# Mutating a nanobody against a hemerythrin domain-containing protein

The target is a hemerythrin domain-containing protein from Actinomycetes, possibly a single domain of it: MSTDAIVLLKEDHREIKAAFRRFQETGKNAHATKGRLVEKIIELLTVHTYTENEVMYPEVRGLLPALEGDILESYEEHHVVDLLVMELAALPPEAERFDAKTAVLIENVEHHIDEEEQEWFP

The starting binder is a nanobody, numbered sequentially along its chain: QVQLQESGGGLVQAGGSLRLSCAASGSSFGIVGMDWDRQAPGKQRELVATITGWGRTYYADSVKGRFTISRDNAKNTVYLQMNSLKPEDTAVYYCNAERWLRVEPPKNYWGQGTQVTVSS

The target site is largely helical, running from Glu15 to Arg22 and from His31 to Glu43, with a further patch around Ala89 and the loop at Pro93. Binder Asp35 (CDR1) and Glu98 (CDR3) form salt bridges with target Arg36. CDR2 covers target Glu39 and the loop, while CDR3 reaches toward target Glu15. All structures and effects on binding reported here come from computation, not experiment.

## Valine 32 to leucine and glycine 33 to alanine

This variant is predicted to bind far less avidly than the starting design. Both CDR1 residues lie by target Arg36, Val32 packing against it and Gly33 grazing it. The enlarged pair yields no reliable pose, perhaps because space here is tight.

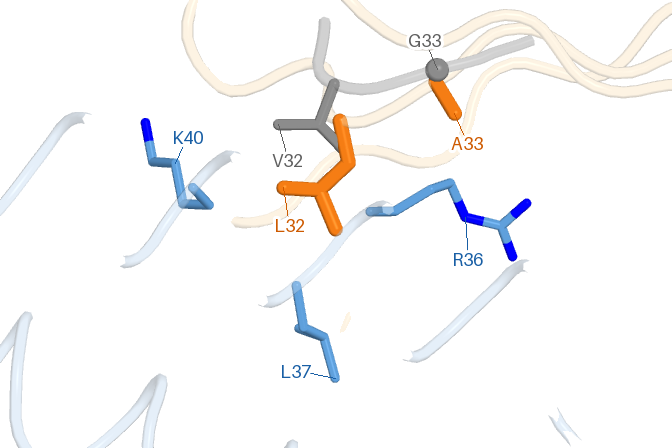
Valine 32 to leucine and glycine 33 to alanine near target Arg36, with old side chains gray, new ones orange and target residues blue. Each close-up shows one of several predicted models, with close polar atoms joined by dashes; a bond that most other predictions lack is treated as absent in the text.

## Tryptophan 54 to histidine and arginine 56 to tyrosine

These CDR2 mutations greatly weaken predicted affinity. Binder Trp54 packs against target Glu39, Ile42 and Ala89 and hydrogen-bonds to Glu43, while binder Arg56 bonds to the target backbone at Ala89 and Leu91. A smaller ring and an uncharged phenol may replace these poorly; no credible complex emerges.

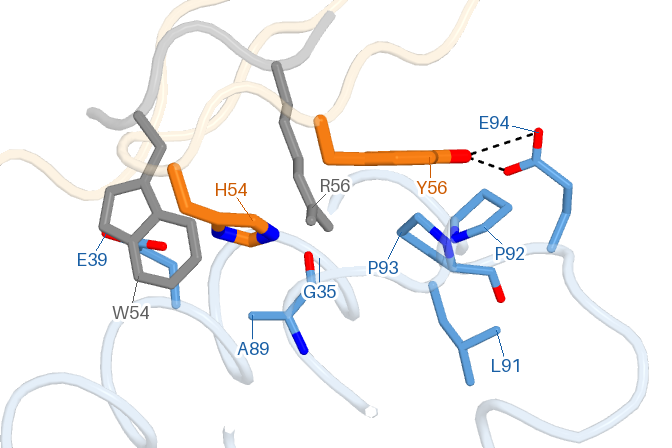
Tryptophan 54 to histidine and arginine 56 to tyrosine, with target Glu39, Ala89 and Leu91.

## Tyrosine 58 to phenylalanine and arginine 102 to asparagine

Against the target, this pair makes for a better predicted binder and becomes the running best. In CDR2, Phe58 keeps tyrosine's packing on target Ala32 and Pro93 and adds His31. In CDR3, Asn102 gives up salt bridges to target Asp12 and Glu15, while neighbouring Val103 gains target Ala18. Those bridges appear dispensable, though neither mutation can be credited alone.

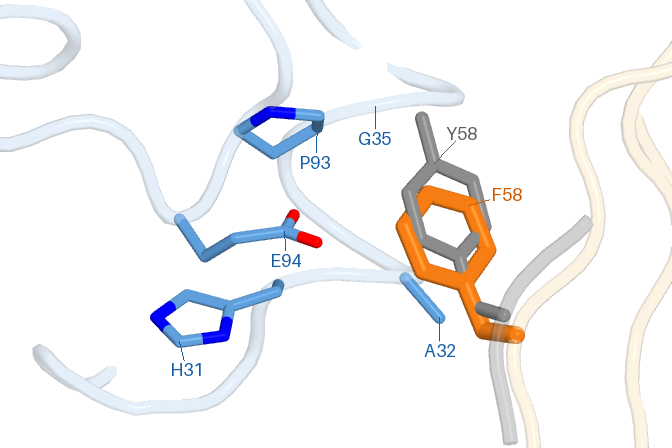
Tyrosine 58 to phenylalanine, with target His31, Ala32 and Pro93.

## Glycine 53 to alanine

The alanine variant is expected to bind far less avidly than the running best. Binder Gly53 hydrogen-bonds through its backbone to target Glu39. Adding a methyl group leaves no dependable pose, possibly by disturbing the CDR2 turn in this sequence.

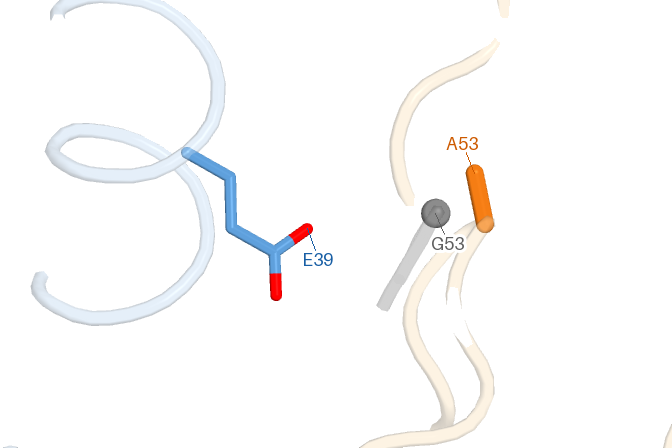
Glycine 53 to alanine, superimposed on the earlier design's pose beside target Glu39.

## Methionine 34 to phenylalanine and tryptophan 54 to phenylalanine

Together these weaken predicted affinity. Binder Met34 brushes target Arg36, whereas Phe34 makes no consistent contact. Binder Phe54 retains target Glu39 and Ile42 but loses Ala89 and Glu43, as befits a smaller ring without a hydrogen-bond donor. New contacts from binder Arg56 and Asn102 apparently do not compensate.

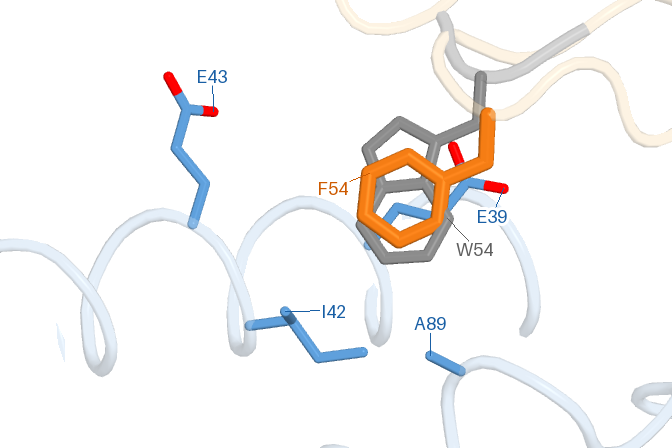
Tryptophan 54 to phenylalanine, with target Glu39, Ile42, Glu43 and Ala89.

## Glycine 33 to glutamine and proline 106 to histidine

This combination makes for a much worse predicted binder. Binder Gly33 sits by target Arg36, and Pro106 in CDR3 rests on target Arg22. The variant cannot be placed convincingly; added bulk or the loss of proline's rigidity could be responsible.

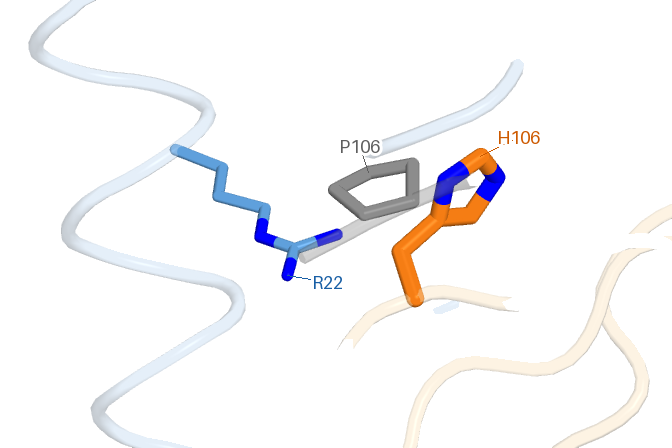
Proline 106 to histidine beside target Arg22.

## Glycine 33 to alanine and tryptophan 54 to phenylalanine

This variant is predicted to bind far less avidly than the running best, and its pose is unresolved. Since Phe54 still docked when paired with Phe34, suspicion falls on the methyl group at binder position 33, beside target Arg36.

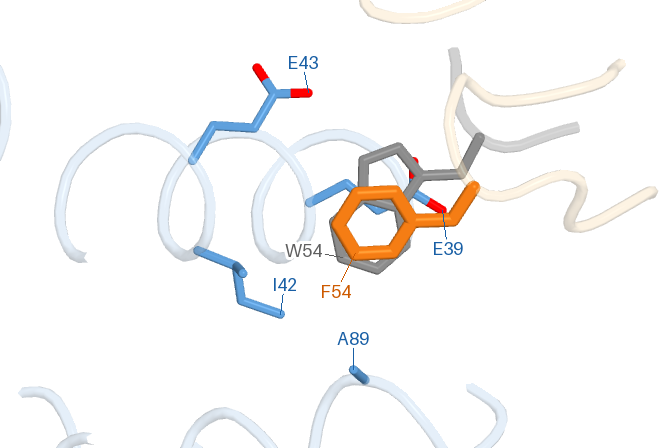
Tryptophan 54 to phenylalanine, with target Glu39, Ile42, Glu43 and Ala89.

## Tryptophan 54 to proline and tryptophan 100 to glutamine

Predicted affinity falls sharply, with no trustworthy pose. In CDR3, Trp100 lies against target Ala19, Arg22, Leu37 and Lys40. Removing both indoles probably strips away much buried surface, and proline also lacks the backbone NH that could bond to target Glu39.

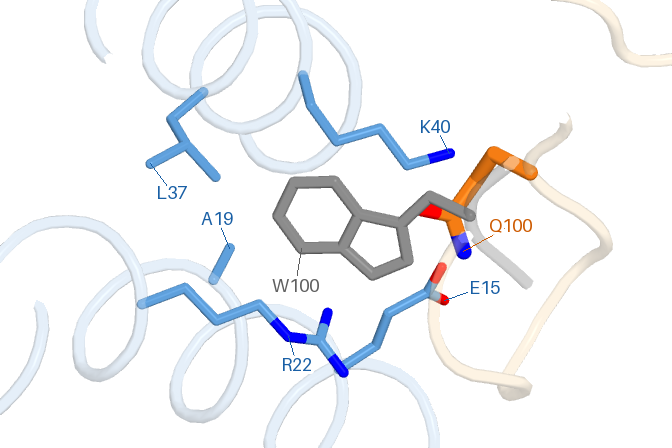
Tryptophan 100 to glutamine, overlaid on the earlier design's pose among target Ala19, Arg22, Leu37 and Lys40.

## Aspartate 35 to tyrosine and tryptophan 54 to isoleucine

The pair makes for a much worse predicted binder that finds no settled orientation. Tyrosine cannot reproduce binder Asp35's salt bridge to target Arg36, and isoleucine lacks the indole's reach across target Ile42 and Ala89. Either loss might suffice.

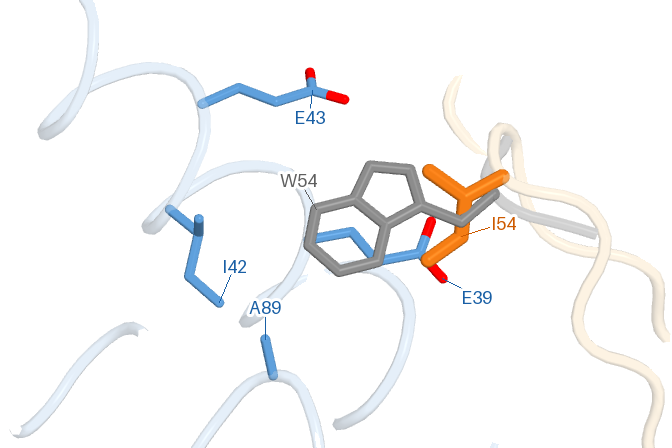
Tryptophan 54 to isoleucine, placed on the earlier design's pose near target Glu39, Ile42 and Ala89.

## Asparagine 102 to glycine

The glycine variant is predicted to bind more avidly and becomes the running best. Asparagine only skims target Glu15; glycine skims Glu15 and Arg22, and binder Thr50 loses its hydrogen bond to target Arg36. These contacts do not explain the gain.

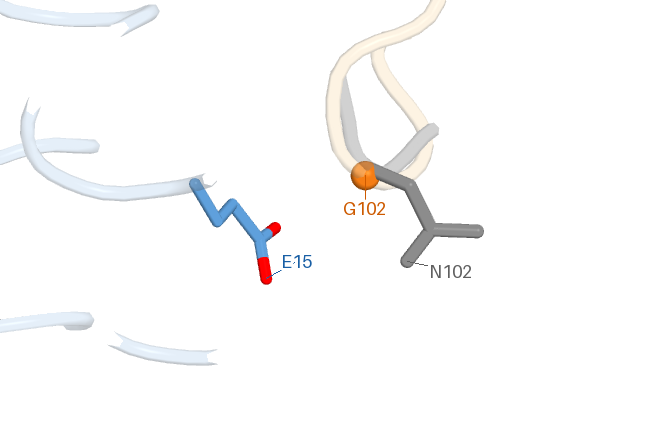
Asparagine 102 to glycine beside target Glu15.

## Tryptophan 54 to asparagine and valine 103 to isoleucine

These mutations greatly weaken predicted affinity and leave the pose uncertain. Binder Val103 packs on target Arg14 and Ala18, with a backbone hydrogen bond to Arg22. Isoleucine may crowd that helix, but losing the large Trp54 ring is an equally plausible cause.

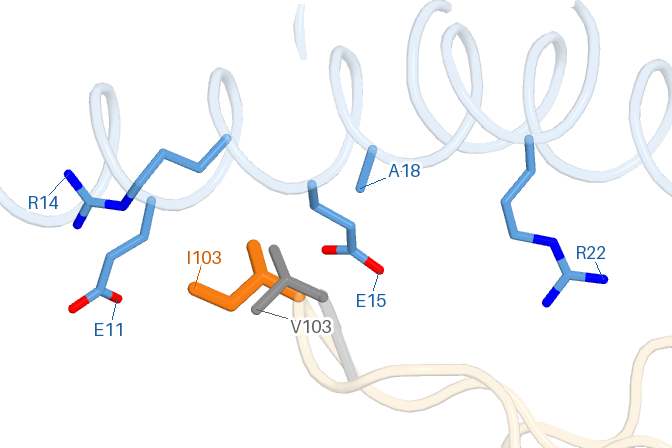
Valine 103 to isoleucine, with target Arg14, Ala18 and Arg22.

## Methionine 34 to glutamate and glycine 53 to alanine

This pair makes for a better predicted binder and is carried forward. Binder Glu34 forms a backbone hydrogen bond with target Arg36, and Ala53 keeps glycine's bond to target Glu39. Binder Trp100 and Gly102 gain backbone bonds with target Lys40 and Glu15, respectively. Alanine alone fared badly earlier, so its effect seems to depend on context, perhaps Glu34 or Gly102.

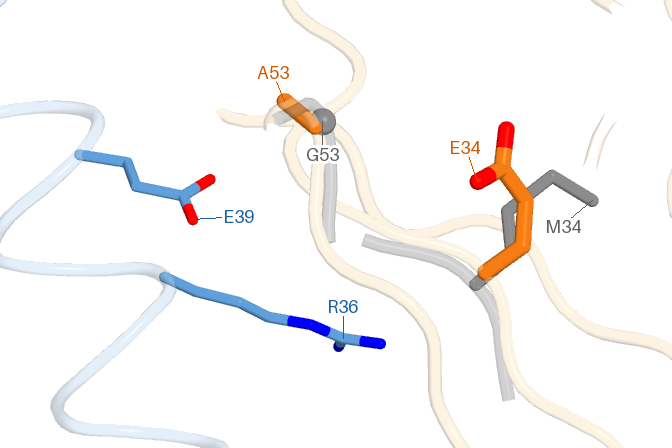
Methionine 34 to glutamate and glycine 53 to alanine, with target Arg36 and Glu39.

## Alanine 53 to asparagine and tryptophan 100 to glutamate

This variant is predicted to bind less avidly than the running best. Binder Asn53 preserves the bond to target Glu39. Binder Glu100 gains a salt bridge with target Arg22 but stops packing on Leu37 and Lys40, and binder Glu34 loses its bond to target Arg36. An exposed charge pair may be a poor exchange for aromatic burial.

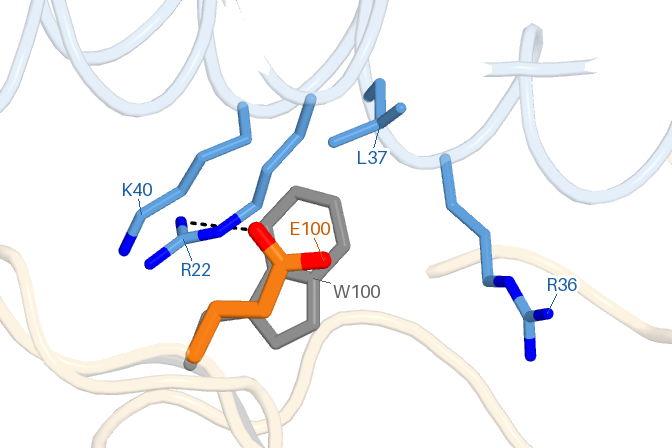
Tryptophan 100 to glutamate, with target Arg22, Leu37 and Lys40.

## Glycine 102 to asparagine and proline 105 to phenylalanine

These CDR3 mutations improve predicted affinity, giving a new running best. Asn102 loses glycine's backbone bond with target Glu15, and Phe105 has no lasting target contact where proline brushed Arg22. Binder Val103 now bonds with target Glu15 and packs on Ala19, while Trp100 packs on target Arg36. The loop may have reseated, outweighing lost contacts from binder Val32 and Glu34 to target Arg36 and from Trp54 to target Glu43.

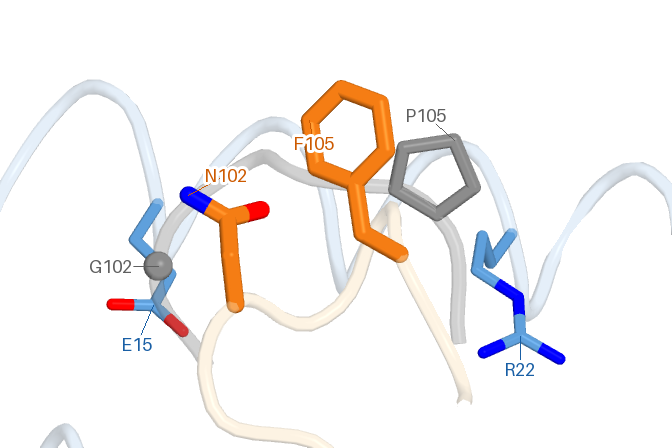
Glycine 102 to asparagine and proline 105 to phenylalanine, with target Glu15 and Arg22.

## Valine 32 to threonine and phenylalanine 58 to tyrosine

The two added hydroxyls make for a much worse predicted binder. Binder Thr32 stays near target Arg36 but no longer grazes Lys40, Tyr58 packs as phenylalanine did, and Val103 loses its bond with target Glu15. Such modest changes hardly explain the size of the drop.

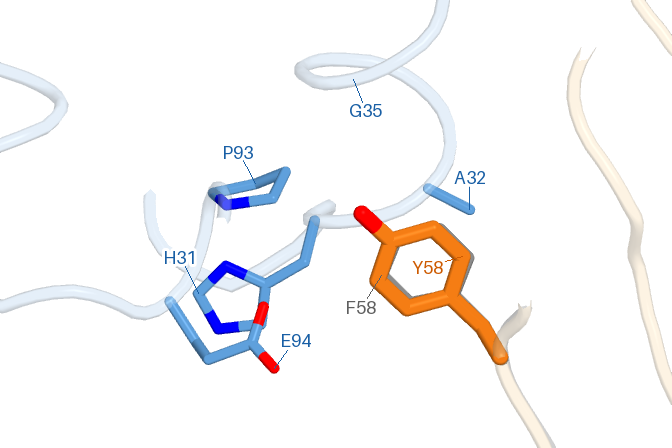
Phenylalanine 58 to tyrosine, with target His31, Ala32 and Pro93.

## Valine 32 to threonine and tryptophan 54 to tyrosine

This variant is expected to bind far less avidly than the running best. Binder Tyr54 holds target Glu39 and Ile42 but loses Ala89, although Arg56 gains a bond to the target's Leu88 backbone. Binder Thr32 only brushes target Arg36 and Glu39. Its presence in consecutive large losses suggests that polarity is unwelcome there.

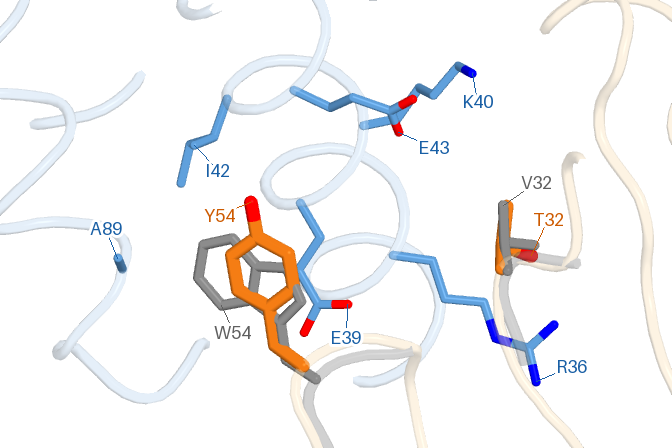
Valine 32 to threonine and tryptophan 54 to tyrosine, with target Arg36, Glu39, Ile42 and Ala89.

## Threonine 50 to glutamate and valine 103 to arginine

Predicted affinity drops steeply, and no reliable complex forms. Thr50 in CDR2 lightly touches target Ala32 and Arg36, while binder Val103 fits against target Glu15, Ala18 and Ala19. Long charged side chains may not fit these places, despite opposite charges nearby.

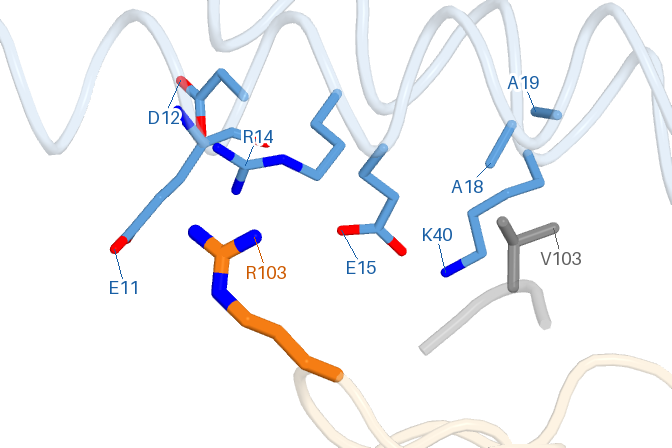
Valine 103 to arginine, superimposed on the earlier design's pose near target Glu15, Ala18 and Ala19.

## What the target wants from a binder

The overall best design carries Glu34, Ala53, Phe58, Asn102 and Phe105, has a confidently modelled interface, and is predicted to bind far better than the start: QVQLQESGGGLVQAGGSLRLSCAASGSSFGIVGEDWDRQAPGKQRELVATITAWGRTFYADSVKGRFTISRDNAKNTVYLQMNSLKPEDTAVYYCNAERWLNVEFPKNYWGQGTQVTVSS

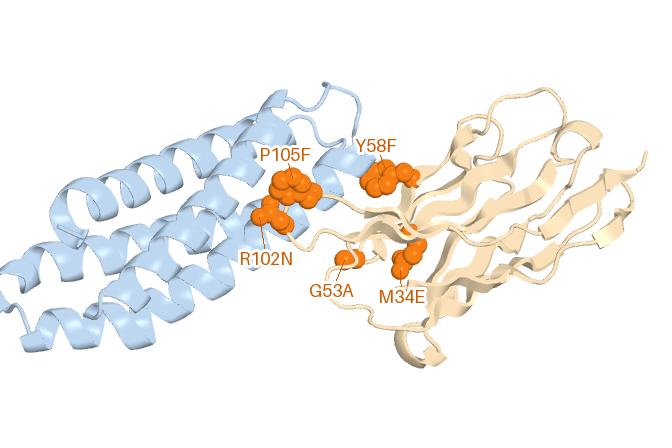
The final complex, with the target pale blue, the binder pale orange and side chains differing from the start as orange spheres.

The predictions favor acidic binder residues at 35 and 98 around target Arg36. Target Glu39 is held by binder Thr52, the backbone at 53 and 54, and a salt bridge from Arg56, which also bonds to the target backbone at Ala89 and Leu91. Packing comes from binder Trp54 on target Ile42 and Ala89, Trp100 on Arg22, Arg36, Leu37 and Lys40, and Phe58 on His31, Ala32 and Pro93. A compact, nonpolar Val103 suits the target helix at Ala18 and Ala19, and binder position 102 needs no positive charge.

The predictions disfavor replacing either interface tryptophan, enlarging Gly33, altering Val32, or adding long charged side chains at binder positions 50 and 103, although all these changes were tested only in pairs. At positions 53 and 102, the favored residue appears to depend on the surrounding sequence.